Reading an antibody interface on AmpD, one step at a time

The target is AmpD, a 1,6-anhydro-N-acetylmuramyl-L-alanine amidase from Aeromonadales, and the binder is an antibody Fv with a heavy chain (H:) and a light chain (L:).

Target sequence: MRIVAGWMEGVRQVPTPFFNARKKPFNISLIVIHGISLPPGIFGGHYIDDLFTGTLDKNADPYFAGIYKLEVSTHLFINRQGIITQYVSFLDRAWHAGRSAYNGEVECNDFSVGIELEGTDFEAYTDKQYQSLNAAVKALRRTYPQIQNRIAGHSDIAPGRKTDPGPFFDFSKLSPDF
Starting design: VH: EVQLQQSGPVLVKPGASVKISCKASGYTFTSFHMHWVRQSNGKSLEWIGRIEPLIGHTSYKHNFKDKASLTVDKSSSTAYMELHSLTSEDSAVYYCARQFLDYWGQGTTLTVSS VL: QAVVTQESALTTSPGETVTLTCRSSTGAITDSKGVNWVQEKPDHLFTGLIAGNKKRLPGVPARFSGSLIGDKAALTITGAQTEDEAIYFCALLEGGKFVFGGGTKLTVL

The two are predicted to dock like this:
């Protein structure tokens, strides 16, 4: 998998307006793993695209009335079938981490790539998701070598505030840095 | 830093109702489910139910559907369990526990005595 | 109506490796069902150890690990310490509901 001008080749691309410039675009040094399902516990459809592009219909589900105004985004989304969608150039700052810290470095949006996996805190992610995630992480490490092994869950960088990707995300299924 | 502070011990007569509180601190209350568990005979643990504080959704073990009612007050970060139509078989220690069962309250002893 | 079964008691010594198991009457414990492990120390002191079969919870010593072995969930203590003497419960998460096992009393002599 190749990355050209911050965009992964051969994946579905759905550009969002929910991004801004990185202060230091040469300092991409963290991958943050998230979990998401919309409505909660329901997979498939177009609602993830709608949230991340600011087009979520508040009336499509009672849960959406509380979130449709959120201005949030991610770089990559990987559905249950392992299909990758990219919303933001890796060179740009996506709005995925919120108030956060990694090893004392605050504001993780400034230096990280956000990857959302379709899932819940209560069940395993699919083998196809891990296959696609491993391919994406390998491409990101090759292109942005400051990432190294700096891969964290949203709950790791926002403890007590976020729970995702949950205890069923298995970091040991990520390929070693060899 | 995470704390779940439960209300104190309760002694009631059969047929009464009781409301047990669980005040959370040290984390974002609405981001985590709250579970309720009882310990009978000093050993056995039994899951009662859970509540999702953000939206108020509840789920109960079948035999507790008519026994327990779970609520929250988001403004005070407090979860509540009301127990109805108490009998001596309901005498136990009752706990709140955060999502993933990582942090537990100190327990509330309920004694139902005729 | 799952019945969750654990050893009633196990004895080990400081420095030894001990494995506690958790079995469901409704079939093998897999990645689609989660087992959480909880420690009870004296005076009703409950602490979570493992969530989702394998995830060590924050602040839990590295000697505690969770795994799936055959049809069972397992909690392994590698290099047991005297303070590990406690009762250990597994809690099976199925359909969003927990079912607790009967607990294993671990003695460390």
């Amino acid at each position: 998998m190749r990355i050209v001008a911050g965009w992964m080749e051969g994946v579905r691309q759905v550009p969002t307006p929910f991004f801004n410039a990185r202060k230091k675009p040469f300092n991409i040094s963290l991958i943050v793993i998230h979990g998401i399902s919309l409505p909660p516990g329901i997979f498939g459809g177009h609602y993830i695209d709608d949230l991340f592009t600011g087009t979520l219909d508040k009336n499509a589900d009672p849960y959406f009335a509380g979130i449709y105004k959120l201005e949030v985004s991610t770089h990559l989304f990987i559905n249950r079938q392992g299909i990758i969608t990219q919303y933001v150039s890796f060179l740009d700052r996506a709005w995925h981490a919120g108030r956060s810290a990694y090893n004392g470095e605050v504001e993780c949006n400034d230096f990280s790539v956000g990857i959302e996996l379709e899932g819940t805190d209560f069940e395993a992610y699919t083998d196809k998701q891990y296959q696609s995630l491993n391919a994406a992480v390998k491409a990101l490490r090759r292109t942005y070598p400051q990432i190294q092994n700096r891969i964290a869950g949203h709950s790791d960088i926002a403890p007590g505030r976020k729970t995702d990707p949950g205890p069923f995300f298995d970091f040991s299924k990520l390929s070693p840095d060899f | 830093e995470v704390q779940l502070q439960q209300s104190g011990p309760v002694l009631v007569k059969p047929g009464a109702s009781v409301k047990i509180s669980c005040k959370a601190s040290g984390y974002t209350f609405t981001s985590f489910h709250m579970h309720w568990v009882r310990q009978s005979n000093g050993k056995s643990l039994e899951w009662i139910g859970r509540i999702e504080p953000l939206i108020g959704h509840t789920s109960y073990k079948h035999n507790f559907k008519d026994k327990a009612s779970l609520t929250v007050d988001k403004s005070s970060s407090t979860a509540y369990m009301e127990l109805h139509s108490l009998t001596s078989e309901d005498s136990a220690v009752y706990y709140c526990a955060r999502q993933f069962l990582d942090y537990w309250g100190q327990g509330t002893t309920l004694t139902v005595s005729s | 109506q799952a019945v969750v079964t654990q050893e009633s008691a196990l004895t080990t010594s400081p420095g030894e490796t001990v494995t506690l198991t958790c079995r469901s009457s409704t079939g093998a414990i897999t990645d689609s069902k989660g087992v959480n492990w909880v420690q009870e120390k004296p005076d009703h002191l409950f602490t979570g150890l493992i969530a989702g079969n394998k995830k060590r919870l924050p602040g839990v010593p590295a000697r505690f690990s969770g795994s799936l072995i055959g049809d069972k969930a397992a909690l392994t203590i590698t290099g047991a310490q005297t303070e590990d003497e406690a009762i250990y419960f597994c809690a099976l998460l199925e359909g969003g509901k927990f079912v607790f096992g009967g607990g294993t009393k671990l003695t460390v002599l």

Everything here, structures and binding changes alike, comes from computation and not from experiment. Residues are numbered sequentially along each chain.

Step 1. What happens with two longer side chains in the light chain: D to E at position L:31, in the first CDR loop (CDR-L1), and G to Q at position L:96, in CDR-L3?
Result: The pair is a better predicted binder than the starting design and becomes the working design. L:D31 made only slight contact with the target's A124, F168 and K173. L:E31 forms a salt bridge with K173, although it also sits near D170, a like charge. L:G96 had no steady partner, while L:Q96 packs against the target's F122. The added reach of both side chains probably helps, but the step can't divide the credit.

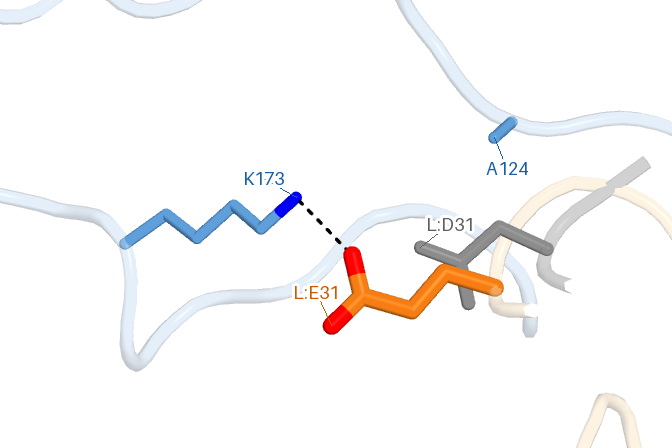
Close-up of the D to E mutation at L:31, with the old side chain in gray, the new one in orange, and the target's A124 and K173 in blue. These views use one predicted model apiece and draw its polar contacts as dashes; the text goes by what most predictions agree on, which may be fewer bonds.

Step 2. Can the light chain take G to T at position L:52, in CDR-L2, along with Q to K at position L:96?
Result: This version falls far behind the working design in the prediction, so neither mutation is kept. The contacts don't show why. L:G52 only grazed the target's P167 and F168, and L:T52 packs against both. L:K96 still packs against F122, as L:Q96 did. More contact on paper doesn't guarantee a better predicted binder.

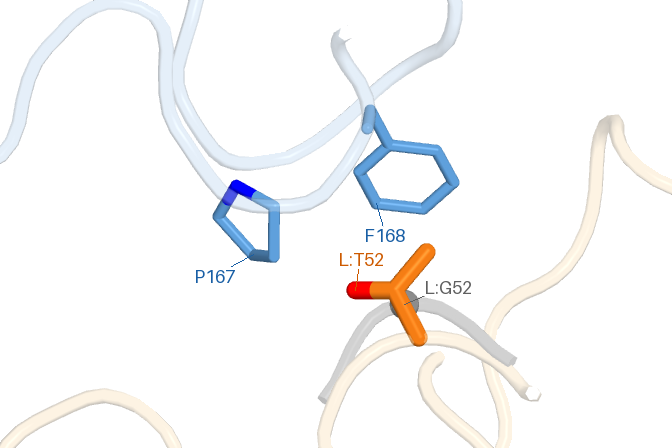
Close-up of the G to T mutation at L:52, with the target's P167 and F168.

Step 3. What if both chains get bulkier near the target's loops, with S to Y at position H:31, in CDR-H1, and S to R at position L:32, in CDR-L1?
Result: The calculation strongly disfavors the pair, and the working design stands. The side chain of H:S31 hydrogen-bonds to the backbone of the target's R161, and L:S32 lightly touches E123 and A124. With the mutations, the model no longer settles on a trustworthy placement, so no new contacts can be read. Both replacements are much larger than serine, and crowding is one possible reason.

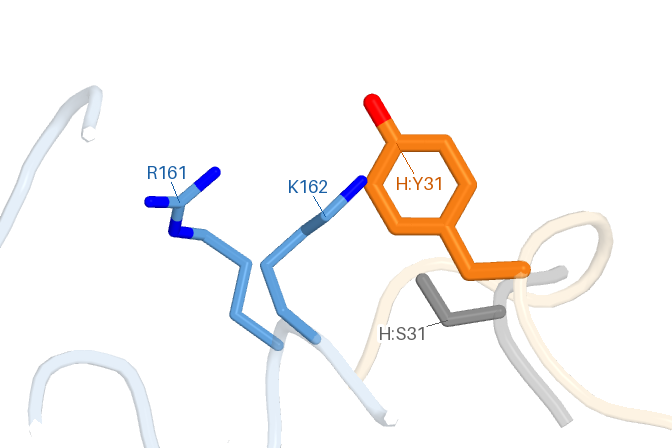
Close-up of the S to Y mutation at H:31, with the target's R161 and K162.

Step 4. Would more greasy surface suit the site, using H to L at position H:33, in CDR-H1, and G to M at position L:52?
Result: The change underperforms badly in silico and is dropped. H:H33 packs against the target's F122, and L:G52 sits lightly by P167 and F168. The variant has no reliable predicted placement, so its contacts are unknown. Leucine lacks histidine's aromatic ring, which may matter beside F122, but the methionine could equally be to blame.

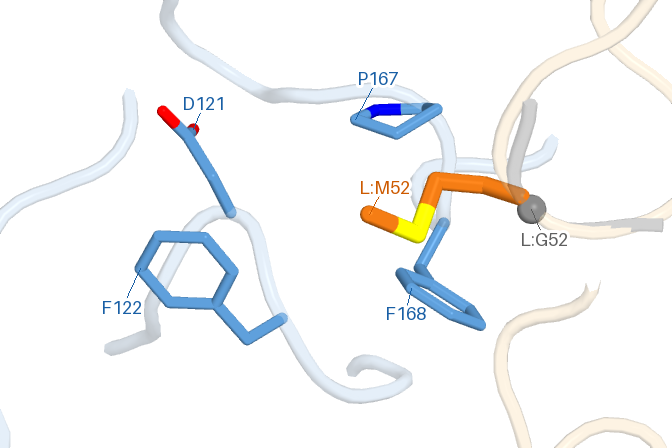
Close-up of the G to M mutation at L:52, laid onto the earlier design's pose, with the target's D121, F122, P167 and F168.

Step 5. How do three modest swaps fare together: S to T at position H:31, I to M at position H:55, in CDR-H2, and L to V at position L:93, in CDR-L3?
Result: The trio comes out ahead in the prediction and becomes the working design. H:T31 keeps the side-chain hydrogen bond to the backbone of the target's R161. H:I55 had no steady contact in the previous model, whereas H:M55 packs against P62 and Y63. L:V93 gives up L:L93's packing on F122 but keeps its packing on F168. Methionine's longer, flexible chain may account for the new contact, though the gain belongs to the three together.

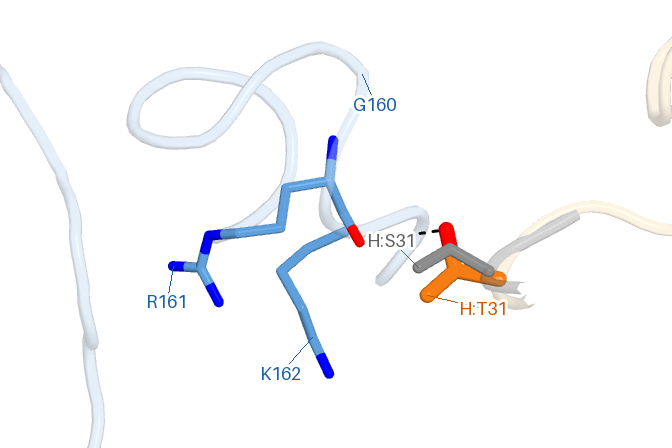
Close-up of the S to T mutation at H:31, with the target's G160, R161 and K162.

Step 6. Can the light chain trade S for Y at position L:32 and K for Q at position L:55, in CDR-L2?
Result: No; the combination is a far poorer predicted binder, and the working design is unchanged. L:Y32 packs against the target's A124, which L:S32 only brushed, and L:Q55 still packs against P167, as L:K55 did. What glutamine lacks is lysine's positive charge, a plausible loss with the acidic D156 nearby. The tyrosine may also contribute.

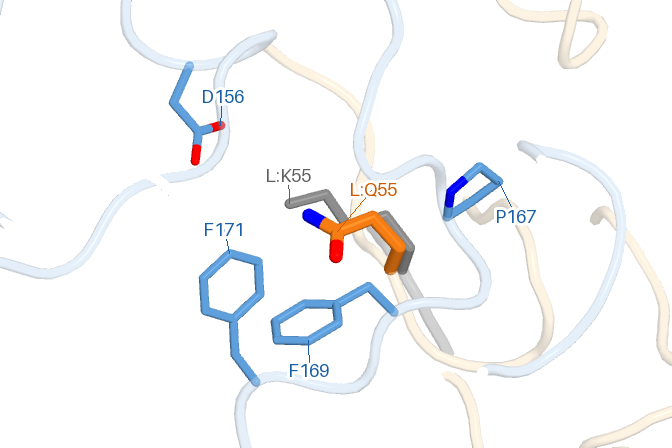
Close-up of the K to Q mutation at L:55, with the target's D156, P167, F169 and F171.

Step 7. Do three small adjustments add up: T to S at position H:28, in CDR-H1, V to I at position L:93, and G to L at position L:95, in CDR-L3?
Result: The trio is disfavored by the calculation and isn't carried forward. H:S28 keeps the backbone-to-backbone hydrogen bond with the target's G160, and L:I93 still packs against F168. Unchanged H:T31 even gains packing on K162. L:L95, however, has no steady partner, where L:G95 lightly touched F122. An exposed greasy side chain could be a cost, but the contacts don't settle it.

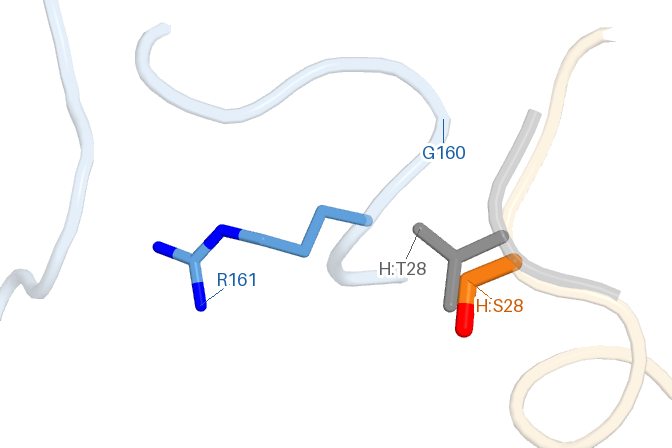
Close-up of the T to S mutation at H:28, with the target's G160 and R161.

Step 8. Does the site need the ring at position H:100, in CDR-H3, or will F to M do, tried here with Q to A at position L:96?
Result: The double mutant lands far behind the working design in the prediction and is set aside. H:F100 packs against the target's D121, T163 and P167, and L:Q96 packs against F122. The variant has no dependable pose. Methionine is greasy but has no aromatic ring, and alanine is too short to replace much of glutamine's contact, so either loss might matter.

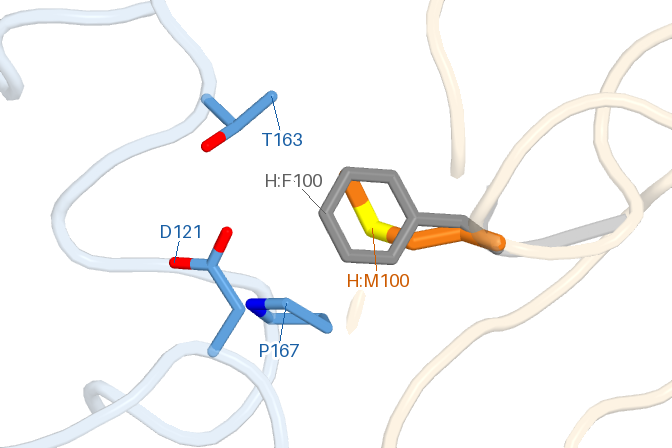
Close-up of the F to M mutation at H:100, laid onto the earlier design's pose, with the target's D121, T163 and P167.

Step 9. What about a compact, rigid residue at the same place, F to P at position H:100, joined by S to D at position L:32?
Result: This pair also underperforms by a wide margin in silico, and the working design remains. H:F100's packing on the target's D121, T163 and P167 can't be traced in the variant, which lacks a reliable placement. Proline offers much less surface than phenylalanine and restricts the backbone, a likely problem, though L:D32 changed too.

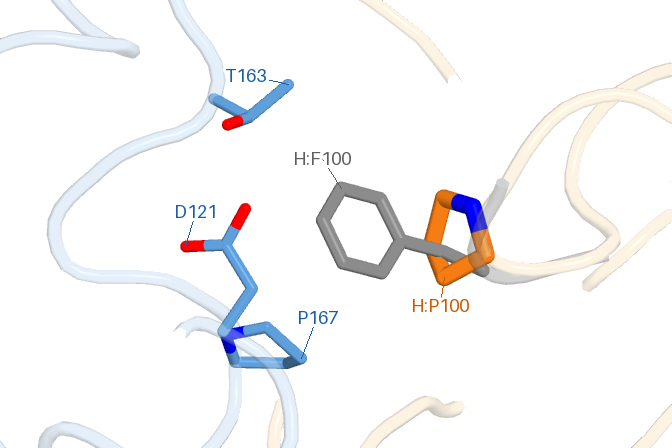
Close-up of the F to P mutation at H:100, laid onto the earlier design's pose, with the target's D121, T163 and P167.

Step 10. Can CDR-H1 give up two aromatic residues, with Y to H at position H:27 and F to S at position H:32, while the light chain gains one through S to F at position L:32?
Result: The calculation rejects the triple mutant by a large margin, and nothing is kept. H:Y27 packs against the target's G160, and H:F32 against G160 and T163. L:S32 merely touches A124. No confident arrangement emerges for the variant. Serine is small and polar, so losing phenylalanine's greasy surface may hurt, but three changes are entangled.

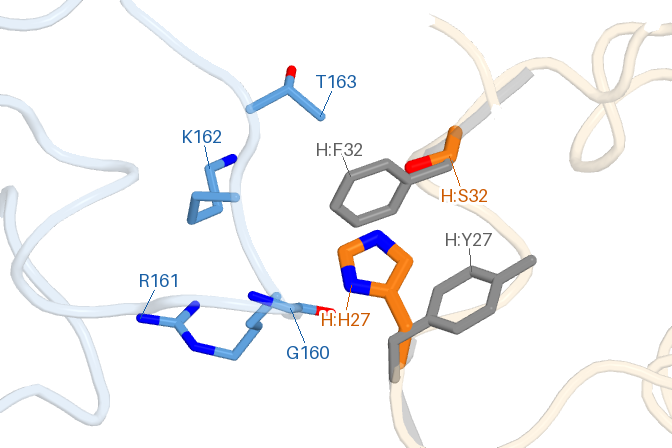
Close-up of the Y to H mutation at H:27 and the F to S mutation at H:32, laid onto the earlier design's pose, with the target's G160, R161, K162 and T163.

Step 11. Is a closer relative acceptable in CDR-H3, with F to Y at position H:100, alongside T to S at position H:31 and G to S at position L:52?
Result: The trio is a much poorer predicted binder, and the working design holds. H:Y100 gains a hydrogen bond to the target's D121 and still packs against D121 and P167, but it loses the packing on T163. H:S31 keeps its bond to the backbone of R161, and L:S52 packs against P167 and F168. Tyrosine's polar hydroxyl may suit this spot less well than phenylalanine's plain ring, though L:S52 isn't excluded as a cause.

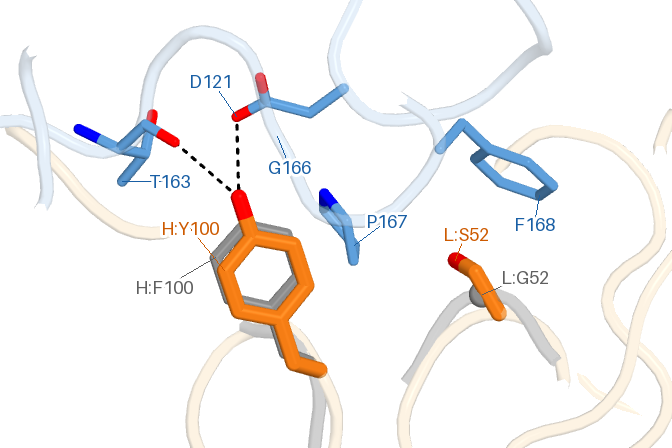
Close-up of the F to Y mutation at H:100 and the G to S mutation at L:52, with the target's D121, T163, G166, P167 and F168.

Step 12. Might a positive charge serve beside the acidic D121, using Q to K at position H:99, in CDR-H3, with G to W at position L:95?
Result: The pair trails the working design by a wide margin in the prediction and is discarded. H:Q99 hydrogen-bonds to the target's D121 and packs against F122, while L:G95 lightly touches F122. The variant has no confident pose, so whether lysine ever meets D121 is unknown. Tryptophan's bulk is another possible culprit.

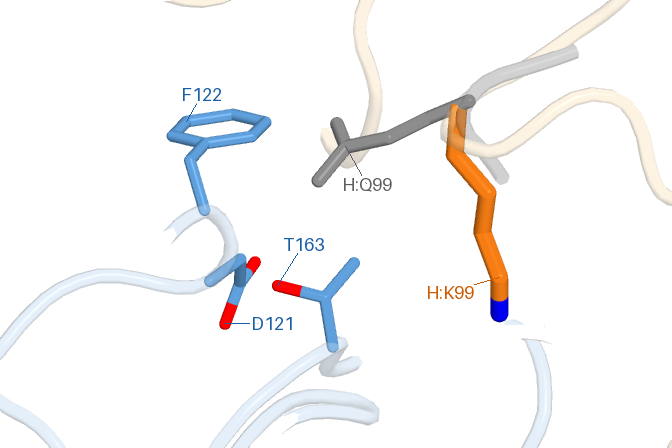
Close-up of the Q to K mutation at H:99, laid onto the earlier design's pose, with the target's D121, F122 and T163.

Step 13. Could greasy packing replace polar contact in the heavy chain, with T to I at position H:28 and Q to L at position H:99?
Result: The double mutant is disfavored, and the working design stays. H:I28 keeps the backbone bond with the target's G160 and adds packing on R161. H:L99 packs against F122 and T163 but loses the hydrogen bond to D121. Leucine's side chain can't form such a bond, which may outweigh the extra packing.

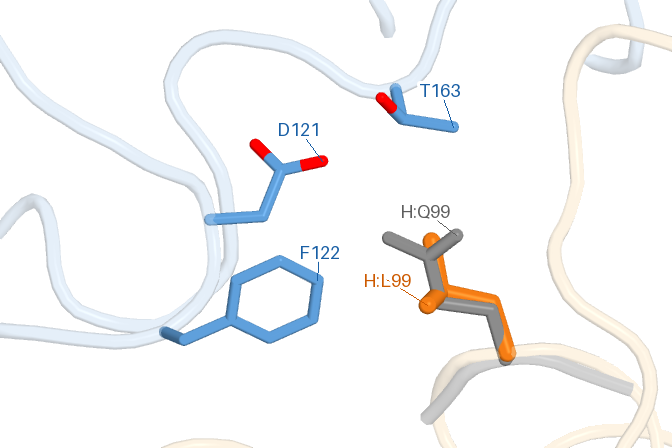
Close-up of the Q to L mutation at H:99, with the target's D121, F122 and T163.

Step 14. What happens when M goes back to I at position H:55 and E becomes W at position L:31?
Result: The variant comes out behind in the prediction, so both residues stay as they were. H:I55 packs against the target's Y63 but no longer P62. L:W31 lightly touches A124 and F168, and the salt bridge between L:E31 and K173 is gone. Losing that charge pairing is a reasonable explanation, with the shorter reach at H:55 a possible contributor.

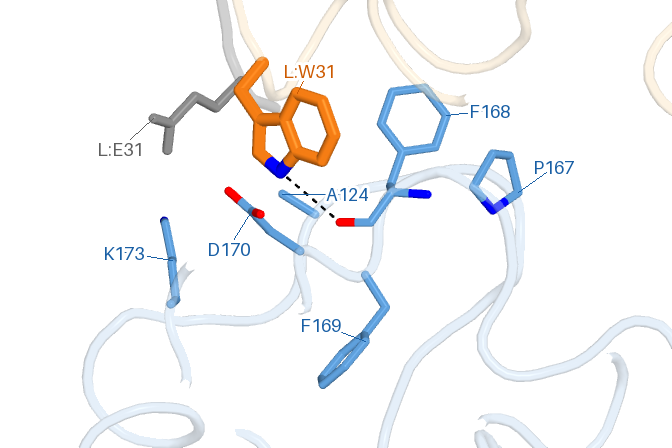
Close-up of the E to W mutation at L:31, with the target's A124, P167, F168, F169, D170 and K173.

Step 15. How does T to S at position H:31 do when paired with G to Y at position L:95?
Result: The pair outperforms the working design in silico and replaces it. H:S31 keeps the hydrogen bond to the backbone of the target's R161. L:G95 only skimmed F122, whereas L:Y95 packs against it. An aromatic side chain meeting an aromatic residue is a likely source of the gain, though the serine changed at the same time.

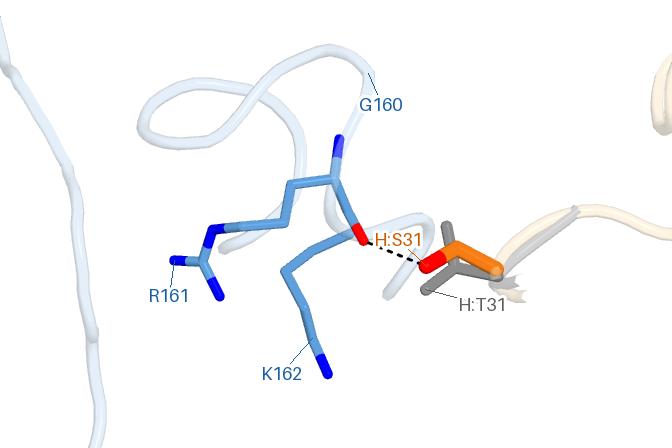
Close-up of the T to S mutation at H:31, with the target's G160, R161 and K162.

This last version is the best design overall, and is predicted to bind far better than the starting one. It differs by M at H:55 and by E, V, Y and Q at L:31, L:93, L:95 and L:96.

Final design: VH: EVQLQQSGPVLVKPGASVKISCKASGYTFTSFHMHWVRQSNGKSLEWIGRIEPLMGHTSYKHNFKDKASLTVDKSSSTAYMELHSLTSEDSAVYYCARQFLDYWGQGTTLTVSS VL: QAVVTQESALTTSPGETVTLTCRSSTGAITESKGVNWVQEKPDHLFTGLIAGNKKRLPGVPARFSGSLIGDKAALTITGAQTEDEAIYFCALVEYQKFVFGGGTKLTVL

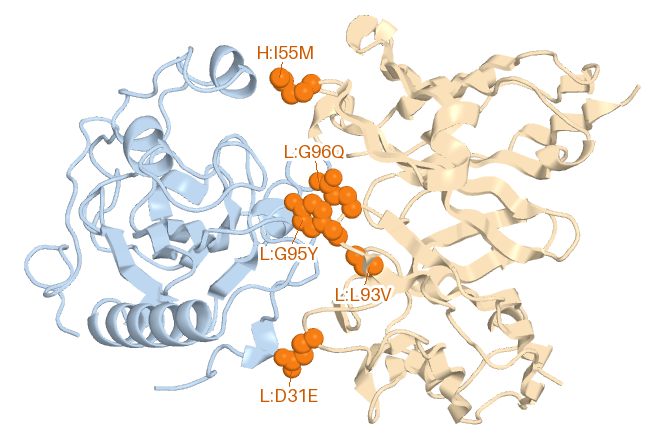
The whole final complex, with the target in pale blue, the binder in pale orange, and the side chains that differ from the start as orange spheres.

What does this target want from a binder? In CDR-H3, the predictions favor phenylalanine at H:100, against D121, T163 and P167; methionine, proline and even tyrosine all came with large predicted losses, each alongside another mutation. Next to it, H:99 seems to want a polar, uncharged glutamine that bonds to D121 and packs on F122.

In CDR-H1, a small hydroxyl side chain suits H:31, where serine and threonine both reach the backbone of R161. The aromatic residues at H:27, H:32 and H:33 look worth keeping, though none was tested alone. At H:55, methionine reaches P62 and Y63.

In the light chain, the predictions favor glutamate at L:31, facing K173, and lysine at L:55, close to D156 and P167. L:K54, which was never varied, pairs with D170 in the final model. Around F122, tyrosine at L:95 and glutamine at L:96 are favored, while leucine or tryptophan at L:95 appeared only in losing combinations. Glycine at L:52 and serine at L:32 are best left alone: every replacement tried there came in a combination with a large predicted loss, even when it added contact.

Most mutations were tested in groups, so these are leads to test one at a time, not settled rules.